Changing a minibinder against thermonuclease

The target is thermonuclease from Paracoccaceae.

Target sequence: MTYVVDGDTIHLACPGTGEVKARLLGFDTPEVYSPGCSQELAAGRQATEILRGLLRNGPITGARFAGNDRYGRELVQLWVGGRDVARTMIATGYAVPYTGGRSPDWCRML

Starting binder sequence: NEFEKIVKEIAKEFRKEIRKIKDKDKRRRLMLLVRHMVVMAERGGKPEDIDESVIMIKEELAQ

Predicted complex (target, then binder):
Amino acid sequence: MTYVVDGDTIHLACPGTGEVKARLLGFDTPEVYSPGCSQELAAGRQATEILRGLLRNGPITGARFAGNDRYGRELVQLWVGGRDVARTMIATGYAVPYTGGRSPDWCRML
Amino acid sequence: NEFEKIVKEIAKEFRKEIRKIKDKDKRRRLMLLVRHMVVMAERGGKPEDIDESVIMIKEELAQ
């Protein structure tokens, strides 16, 4: 069972351990919980709905686990319908490529 | 710094080409990637922080 937290974060139901929070690798989306501006919140809500639709409509065809971040989230590269979720989300116009480090200032970019 | 200057020149050329695109959603998506390049370069970013955005813009402009 998968629960979408925001455009790049989900909860995975894991056998034997319960739910774990996962950060999807390869992209960044605008914040919905600590947005810097109203444009960021609006775009972040769009990214969240897009990810929900993607996971609802397509089969997960692959996952690669790459350890944990400093917040305890699993780092996961995910494939849906044979396609990398990061590339799919970036193609929507509500995400950008992301390799770690400081998140970009979405309010400057939107 | 030299990286930031280079990125801004590339962004300028990309904006010229993107403005010619009639598809409003395609223009929006590509302009976001251009702004991402610039923001990352201004914050002391590295080529690896922006190279995927550059590749994606080039691919879309070649269509």

All structures and binding outcomes here are computed predictions, not assay results.

Round 1. In which direction do the binder changes L32D and V39I push predicted binding? Result: Sharply downward, so the starting design remains the incumbent. Both sit on the binder's second helix, where L32 nestles against target G93, V96, W106 and M109, and V39 rests on target R108 and M109. The variant has no reliable bound arrangement. Burying a charged aspartate among hydrophobic side chains is a likely cost, though the bulkier isoleucine may contribute.

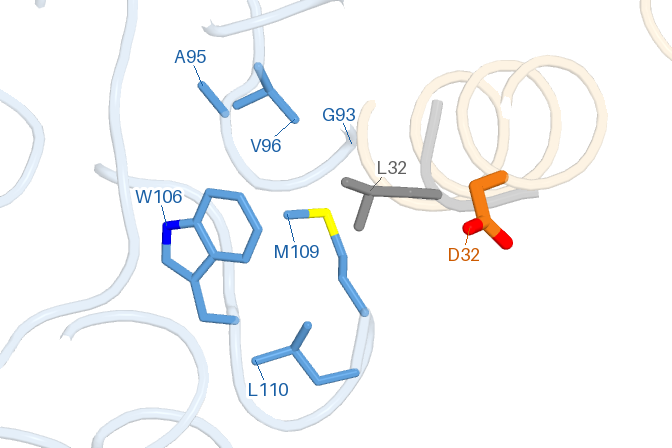
L32D near target G93, V96, W106 and M109, with the old side chain gray, the new one orange and target residues blue. Here and below, any dashes link polar atoms that lie close in one sampled model; the description keeps to bonds found in a majority of the models.

Round 2. How does R35Y affect the binder's recognition of the target? Result: Predicted recognition suffers greatly, and the change is dropped. R35, on the binder's second helix, lies against target M109 and hydrogen-bonds to its backbone. With tyrosine, the binder cannot be placed with confidence. A rigid ring probably cannot reproduce the flexible reach and hydrogen bonding of arginine.

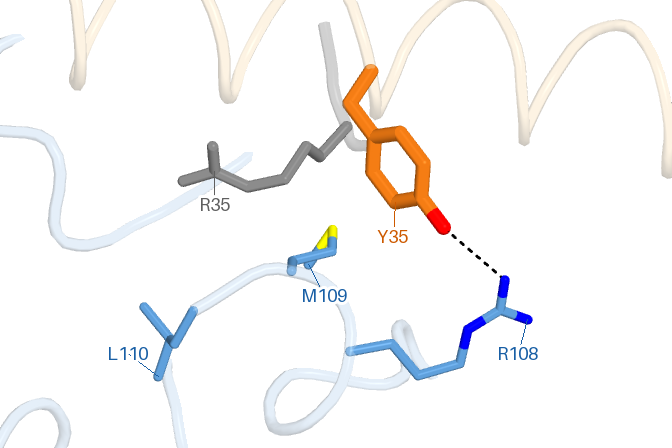
R35Y beside target R108, M109 and L110.

Round 3. In terms of binding, is R35I an improvement or a regression over the incumbent? Result: A large predicted regression, so the binder keeps R35. Its contacts with target M109 again give way to an uncertain complex. Since both an aromatic and a branched aliphatic replacement fare badly, hydrophobic bulk seems a poor substitute for a long side chain that donates hydrogen bonds.

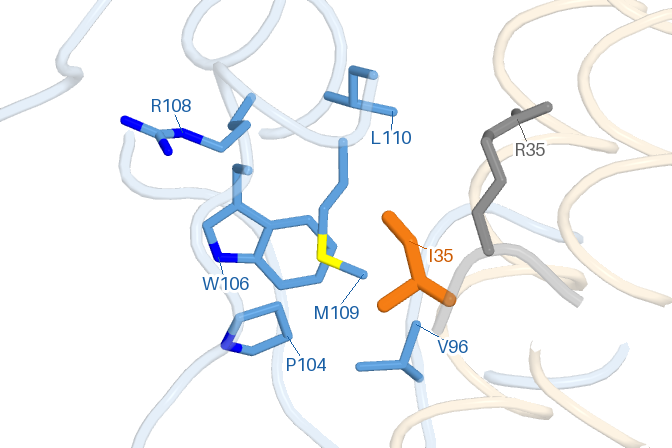
R35I with target W106, R108, M109 and L110.

Round 4. Would E42R with R43V hurt the binder's grip on the target? Result: Yes, predicted binding weakens severely, and neither is kept. Near the end of the second helix, binder E42 forms a salt bridge with target R108. Binder R43 hydrogen-bonds to the backbone of target S103 and leans on target R102 despite their like charges. No dependable complex emerges for the variant. Valine would relieve that repulsion but forfeit the side-chain hydrogen bond, while R42 would face another positive charge, so either change could be responsible.

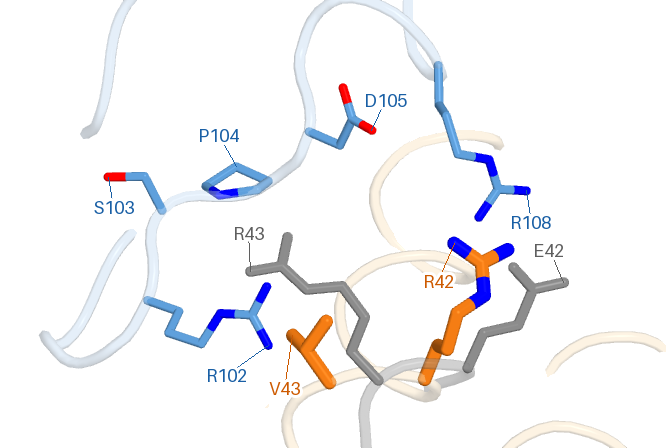
E42R and R43V, overlaid on the earlier design's pose, near target R102, S103, D105 and R108.

Round 5. What is the expected binding outcome of S53A relative to the incumbent? Result: Likely improved, and this variant becomes the incumbent. On the binder's third helix, serine and alanine alike only graze target P97. Elsewhere, binder M40 shifts from target P104 to R102, and binder L32 loses contact with target G93. Alanine favors helices and may steady this one, but the contacts themselves do not explain the gain.

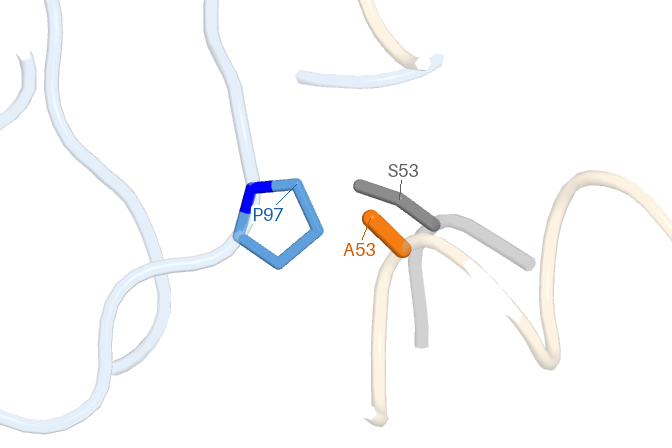
S53A next to target P97.

Round 6. Which way does D51K move predicted binding? Result: Upward, and it is carried forward with S53A. Neither residue at this third-helix position keeps a lasting contact with the target. However, binder H36 and K46 gain hydrogen bonds to the backbones of target P97 and T99, respectively, and binder R29 meets target G93. Binder L33 and M40 lose their respective contacts with target V96 and R102. The charge reversal presumably acts indirectly, perhaps by altering how the helices settle.

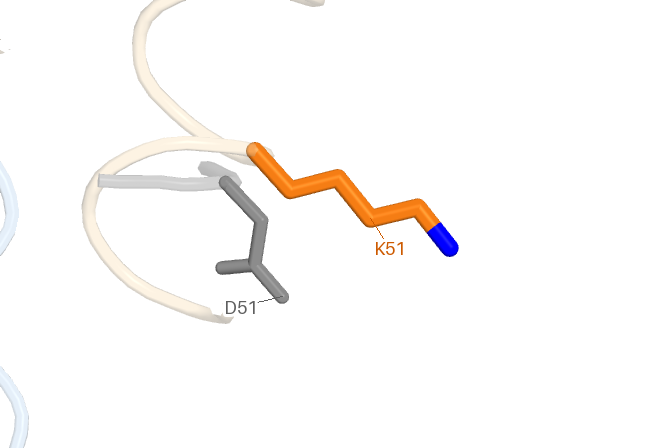
D51K, with no target residue near enough to draw.

Round 7. What do L32N and M40S do to recognition of the target? Result: Recognition is predicted to suffer badly, and the incumbent stands. Along the binder's second helix, L32 covers target V96, W106 and M109, whereas M40 only brushes target Y98 and R102 through P104. The variant finds no convincing placement. As in round 1, a polar residue at binder position 32 may suit the hydrophobic patch poorly, although neither round tests that change alone.

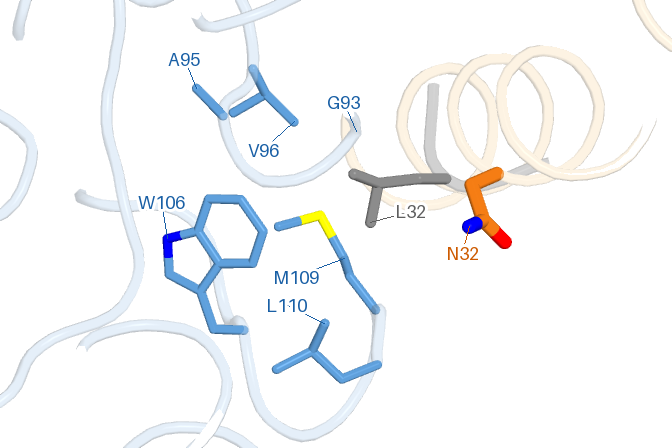
L32N facing target V96, W106 and M109.

Round 8. Is R28Y with M40Y a step forward or back for binding? Result: A long step back in the prediction, and both second-helix changes are discarded. Binder R28 hydrogen-bonds to the backbones of target T92 and G93, while Y28 holds no stable contact. Binder Y40 engages more than methionine does, resting on target R102 and P104 and bonding to the R102 backbone. Meanwhile binder R35 stops packing against target M109, and binder K46 settles against target T99. Extra local contacts evidently need not make a better design, and the loss cannot be assigned to either change.

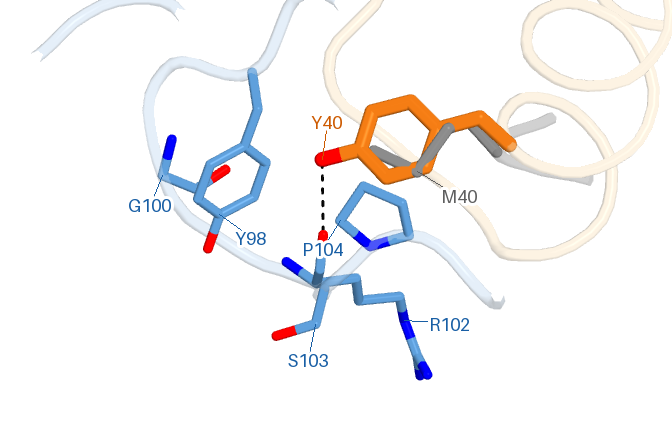
M40Y among target Y98, R102, S103 and P104.

Round 9. Would R43Y loosen the binder's hold? Result: Yes, modelled binding is far weaker, so the arginine stays. In the incumbent, binder R43 makes hydrogen bonds with target R102 and S103 and a salt bridge with target D105. The tyrosine variant has no trustworthy bound structure. This lone change suggests that the target loop favors a flexible, positive partner, which would also fit the outcome with valine in round 4.

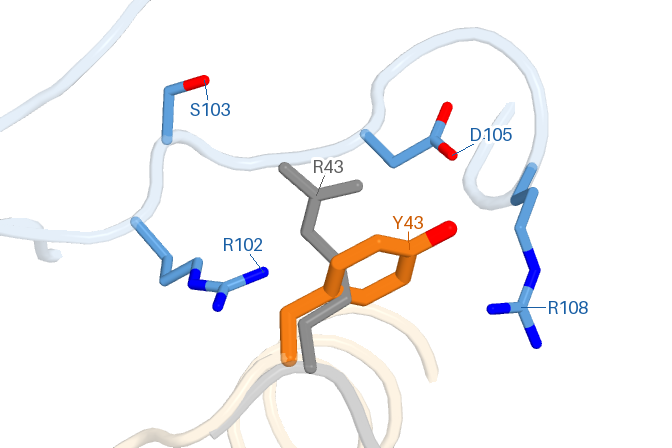
R43Y, overlaid on the earlier design's pose, near target R102, S103, D105 and R108.

Round 10. How should E42Y with E48Q bind compared with the incumbent? Result: Binding is expected to be heavily impaired, and neither is retained. Binder E42 pairs with target R108, while binder E48, on the third helix, only skims target T99. Once both acids are replaced, the binder's position is uncertain. Losing the salt bridge is the more obvious suspect, but this pair does not separate the two effects.

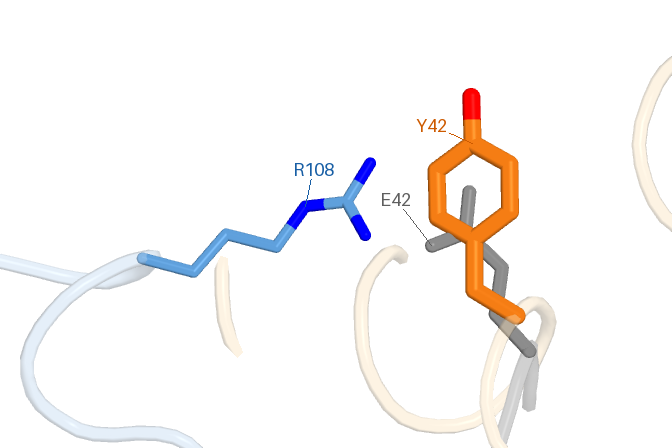
E42Y opposite target R108.

Round 11. In which direction do R28L and H36N send computed binding? Result: Steeply downward, leaving the incumbent in place. Binder R28 bonds to the backbones of target T92 and G93. Further along the second helix, binder H36 contacts target V96, P104 and M109 and bonds to the backbone of target P97. The variant yields no credible complex. Leucine's side chain cannot hydrogen-bond and asparagine offers less packing surface than a ring, so both may matter.

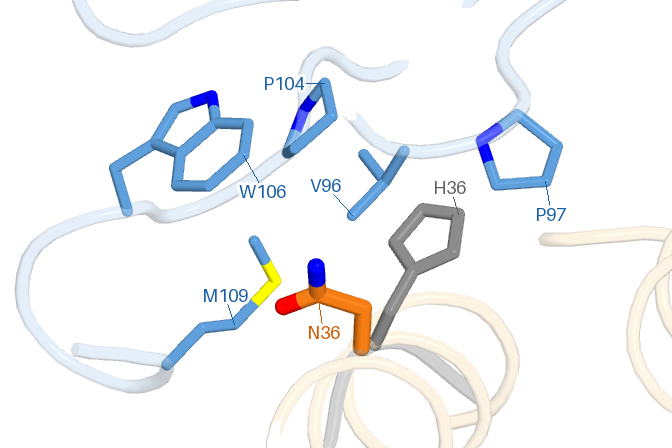
H36N, overlaid on the earlier design's pose, with target V96, P97, P104 and M109.

Round 12. What is the effect of R28K and E48N on recognition? Result: Predicted recognition improves, and both enter the incumbent. Binder position 28 gives up its hydrogen bonds to target T92 and G93, and position 48 its faint touch on target T99. Binder R35 gains a bond to the backbone of target R108, and binder H36 reaches target G93 and W106. Binder L32 leaves target V96 and W106, and binder R29 leaves target G93. This reshuffling offers no clear explanation, and neither change can take the credit alone.

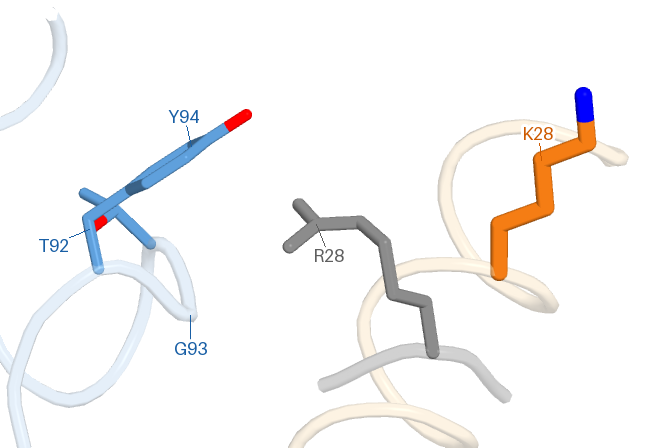
R28K near target T92, G93 and Y94.

Round 13. For binding, is E52I an improvement or a regression? Result: Neither; it is predicted to perform on par, and the incumbent keeps E52. This third-helix glutamate rests on target P97 and forms a salt bridge with target R87. Isoleucine preserves only the proline contact, while binder R35 gains a bond to the backbone of target M109. This salt bridge appears dispensable, at least when a hydrophobic side chain takes over the packing.

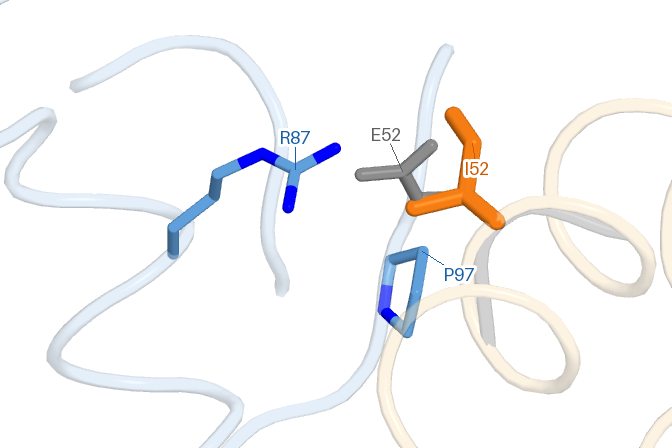
E52I with target R87 and P97.

Round 14. Would H36F weaken the binder's grip? Result: No, predicted binding holds about steady, and the incumbent is unchanged. Both rings touch target V96 and M109, but phenylalanine trades target G93 and W106 for P97. Binder L32 gains packing against target V96, W106 and M109. In exchange, binder R29 loses its contacts with target A91 and T92, and binder R35 its bond to target R108. The gains and losses may roughly cancel.

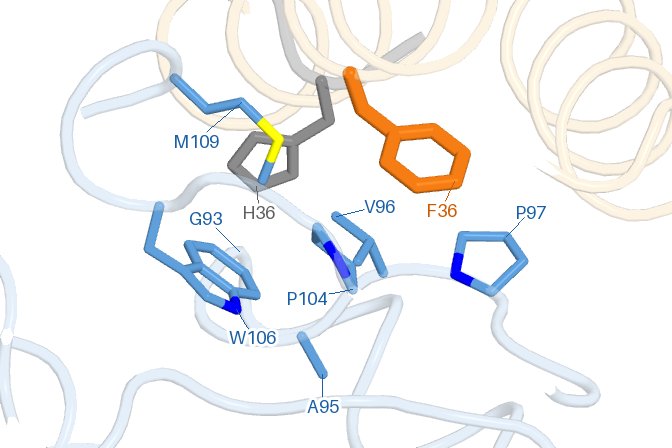
H36F among target G93, V96, P97, W106 and M109.

Round 15. What binding outcome is expected from R29E with D49R? Result: Likely much impaired, so both are set aside. Binder R29, on the second helix, bonds to the backbone of target A91 and touches target T92. Binder D49, on the third, fits against target P97, Y98 and T99, hydrogen-bonding to both backbone and side chain of T99. No well-defined complex remains after the two charge reversals. Each swaps hydrogen-bond donors and acceptors, so either could disrupt the fit.

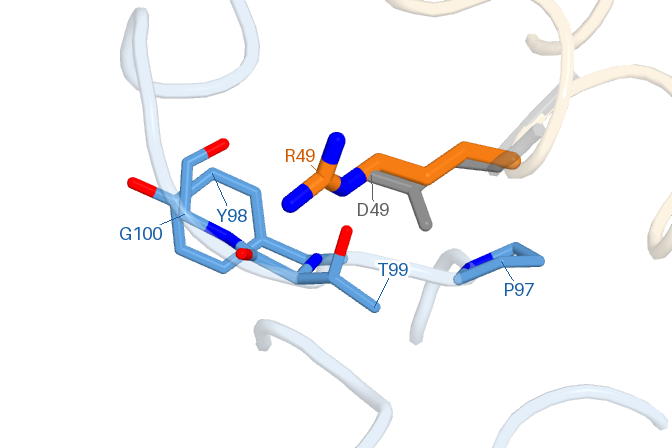
D49R, overlaid on the earlier design's pose, beside target P97, Y98, T99 and G100.

Round 16. Where does E42Y by itself take predicted binding? Result: Far downward, and the glutamate stays. Binder E42 pairs with target R108 in the incumbent, whereas the tyrosine variant cannot be reliably positioned. Here the damage needs no second change. The loss of a negative charge opposite that arginine is a plausible cause, consistent with rounds 4 and 10.

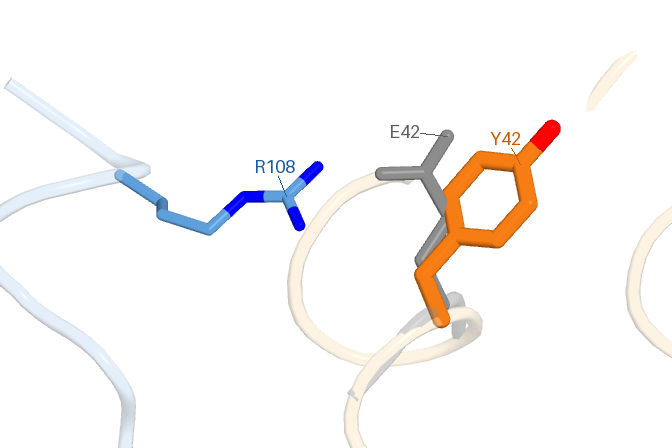
E42Y, overlaid on the earlier design's pose, facing target R108.

Round 17. How do K28R and H36F together affect recognition? Result: Modelled recognition improves, making this the incumbent. Neither lysine nor arginine at binder position 28 has a persistent target contact. Binder F36 again lies on target V96, P97 and M109, binder L32 regains target V96 and W106, and binder R29 adds target G93. Binder R43 moves clear of the like-charged target R108, although binder R35 loses its bond to that residue and binder M40 leaves target V96. Since H36F alone is neutral, restoring arginine seems to help alongside it, perhaps indirectly.

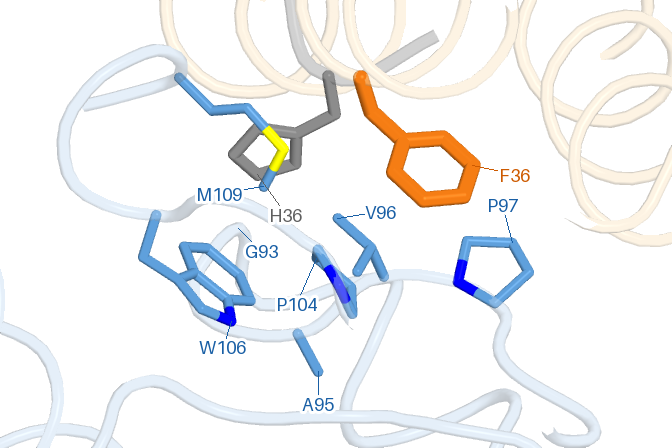
H36F near target V96, P97, W106 and M109.

Round 18. Is R29E with M56L an advance or a setback for binding? Result: A major predicted setback, and neither is adopted. Binder R29 bonds to the backbone of target A91 and lies along target T92 and G93, while M56, on the binder's third helix, touches target I90. The variant's placement is unresolved. Carbonyls at the end of that target helix should prefer arginine to glutamate, which fits round 15 too, but R29E is not tested alone and leucine may also fit poorly.

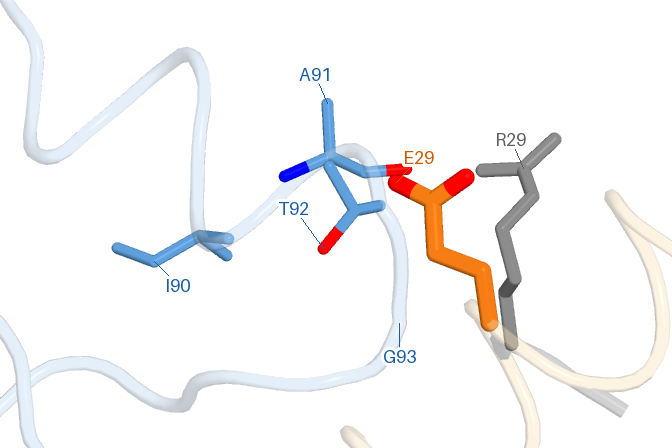
R29E beside target I90, A91, T92 and G93.

Round 19. Would M40V with E52P hurt the binder's hold on the target? Result: Yes, computed binding falls sharply, and the incumbent stands. Binder M40 reaches target S103 and P104, but the shorter valine makes no sustained contact. Binder position 52 still touches target P97, and binder F36 adds target P104. Binder R43 rearranges its bonding to target R102 and loses its packing and salt bridge with target D105. Lost loop contacts, a proline straining the third helix, or both could account for the fall.

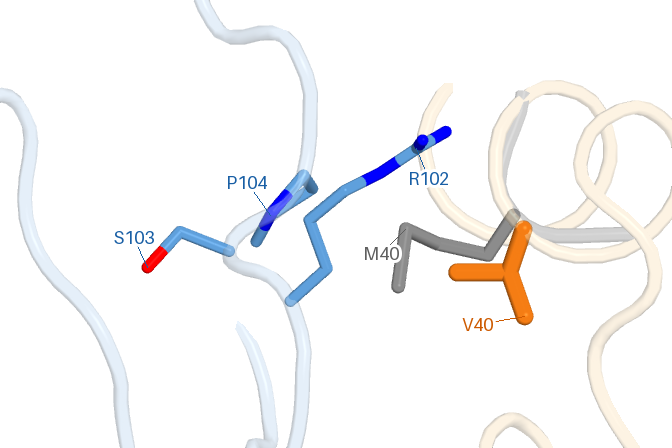
M40V near target R102, S103 and P104.

The best design overall is the incumbent from round 17, carrying H36F, E48N, D51K and S53A, with R28 restored. It is predicted to bind far better than the start, and its interface is modelled with confidence.

Final binder sequence: NEFEKIVKEIAKEFRKEIRKIKDKDKRRRLMLLVRFMVVMAERGGKPNDIKEAVIMIKEELAQ

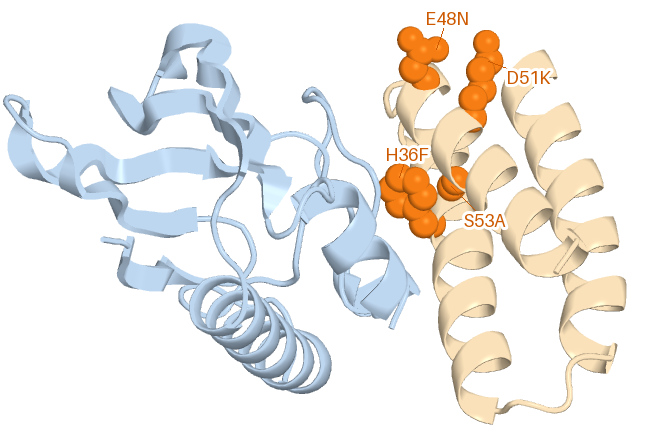
The whole final complex, with the target pale blue, the binder pale orange and the side chains that differ from the start as orange spheres.

What does this target want from a binder? The predictions favor a hydrophobic face on the second helix, with binder L32, an aromatic ring at position 36 and V39 together covering target V96, P97, W106 and M109, and binder M40 reaching target P104. Around it, they favor arginines at binder positions 29 and 35 to bond with the target backbone at A91 and M109, a glutamate at 42 opposite target R108, and an arginine at 43 opposite target D105. Single changes give the firmest support for binder R35, E42 and R43.

Binder K46 and D49 hydrogen-bond to target T99, and binder E52 and M56 rest on target P97 and I90, though position 52 also tolerates isoleucine. Lysine at binder position 51 and alanine at 53 improve predicted binding with little or no direct contact. The predictions argue against tyrosine at binder position 35, 42 or 43 and isoleucine at 35. On the weaker evidence of paired changes, they also discourage polar residues at 32, charge reversals at 29 or 49, replacing M40, and proline within the third helix.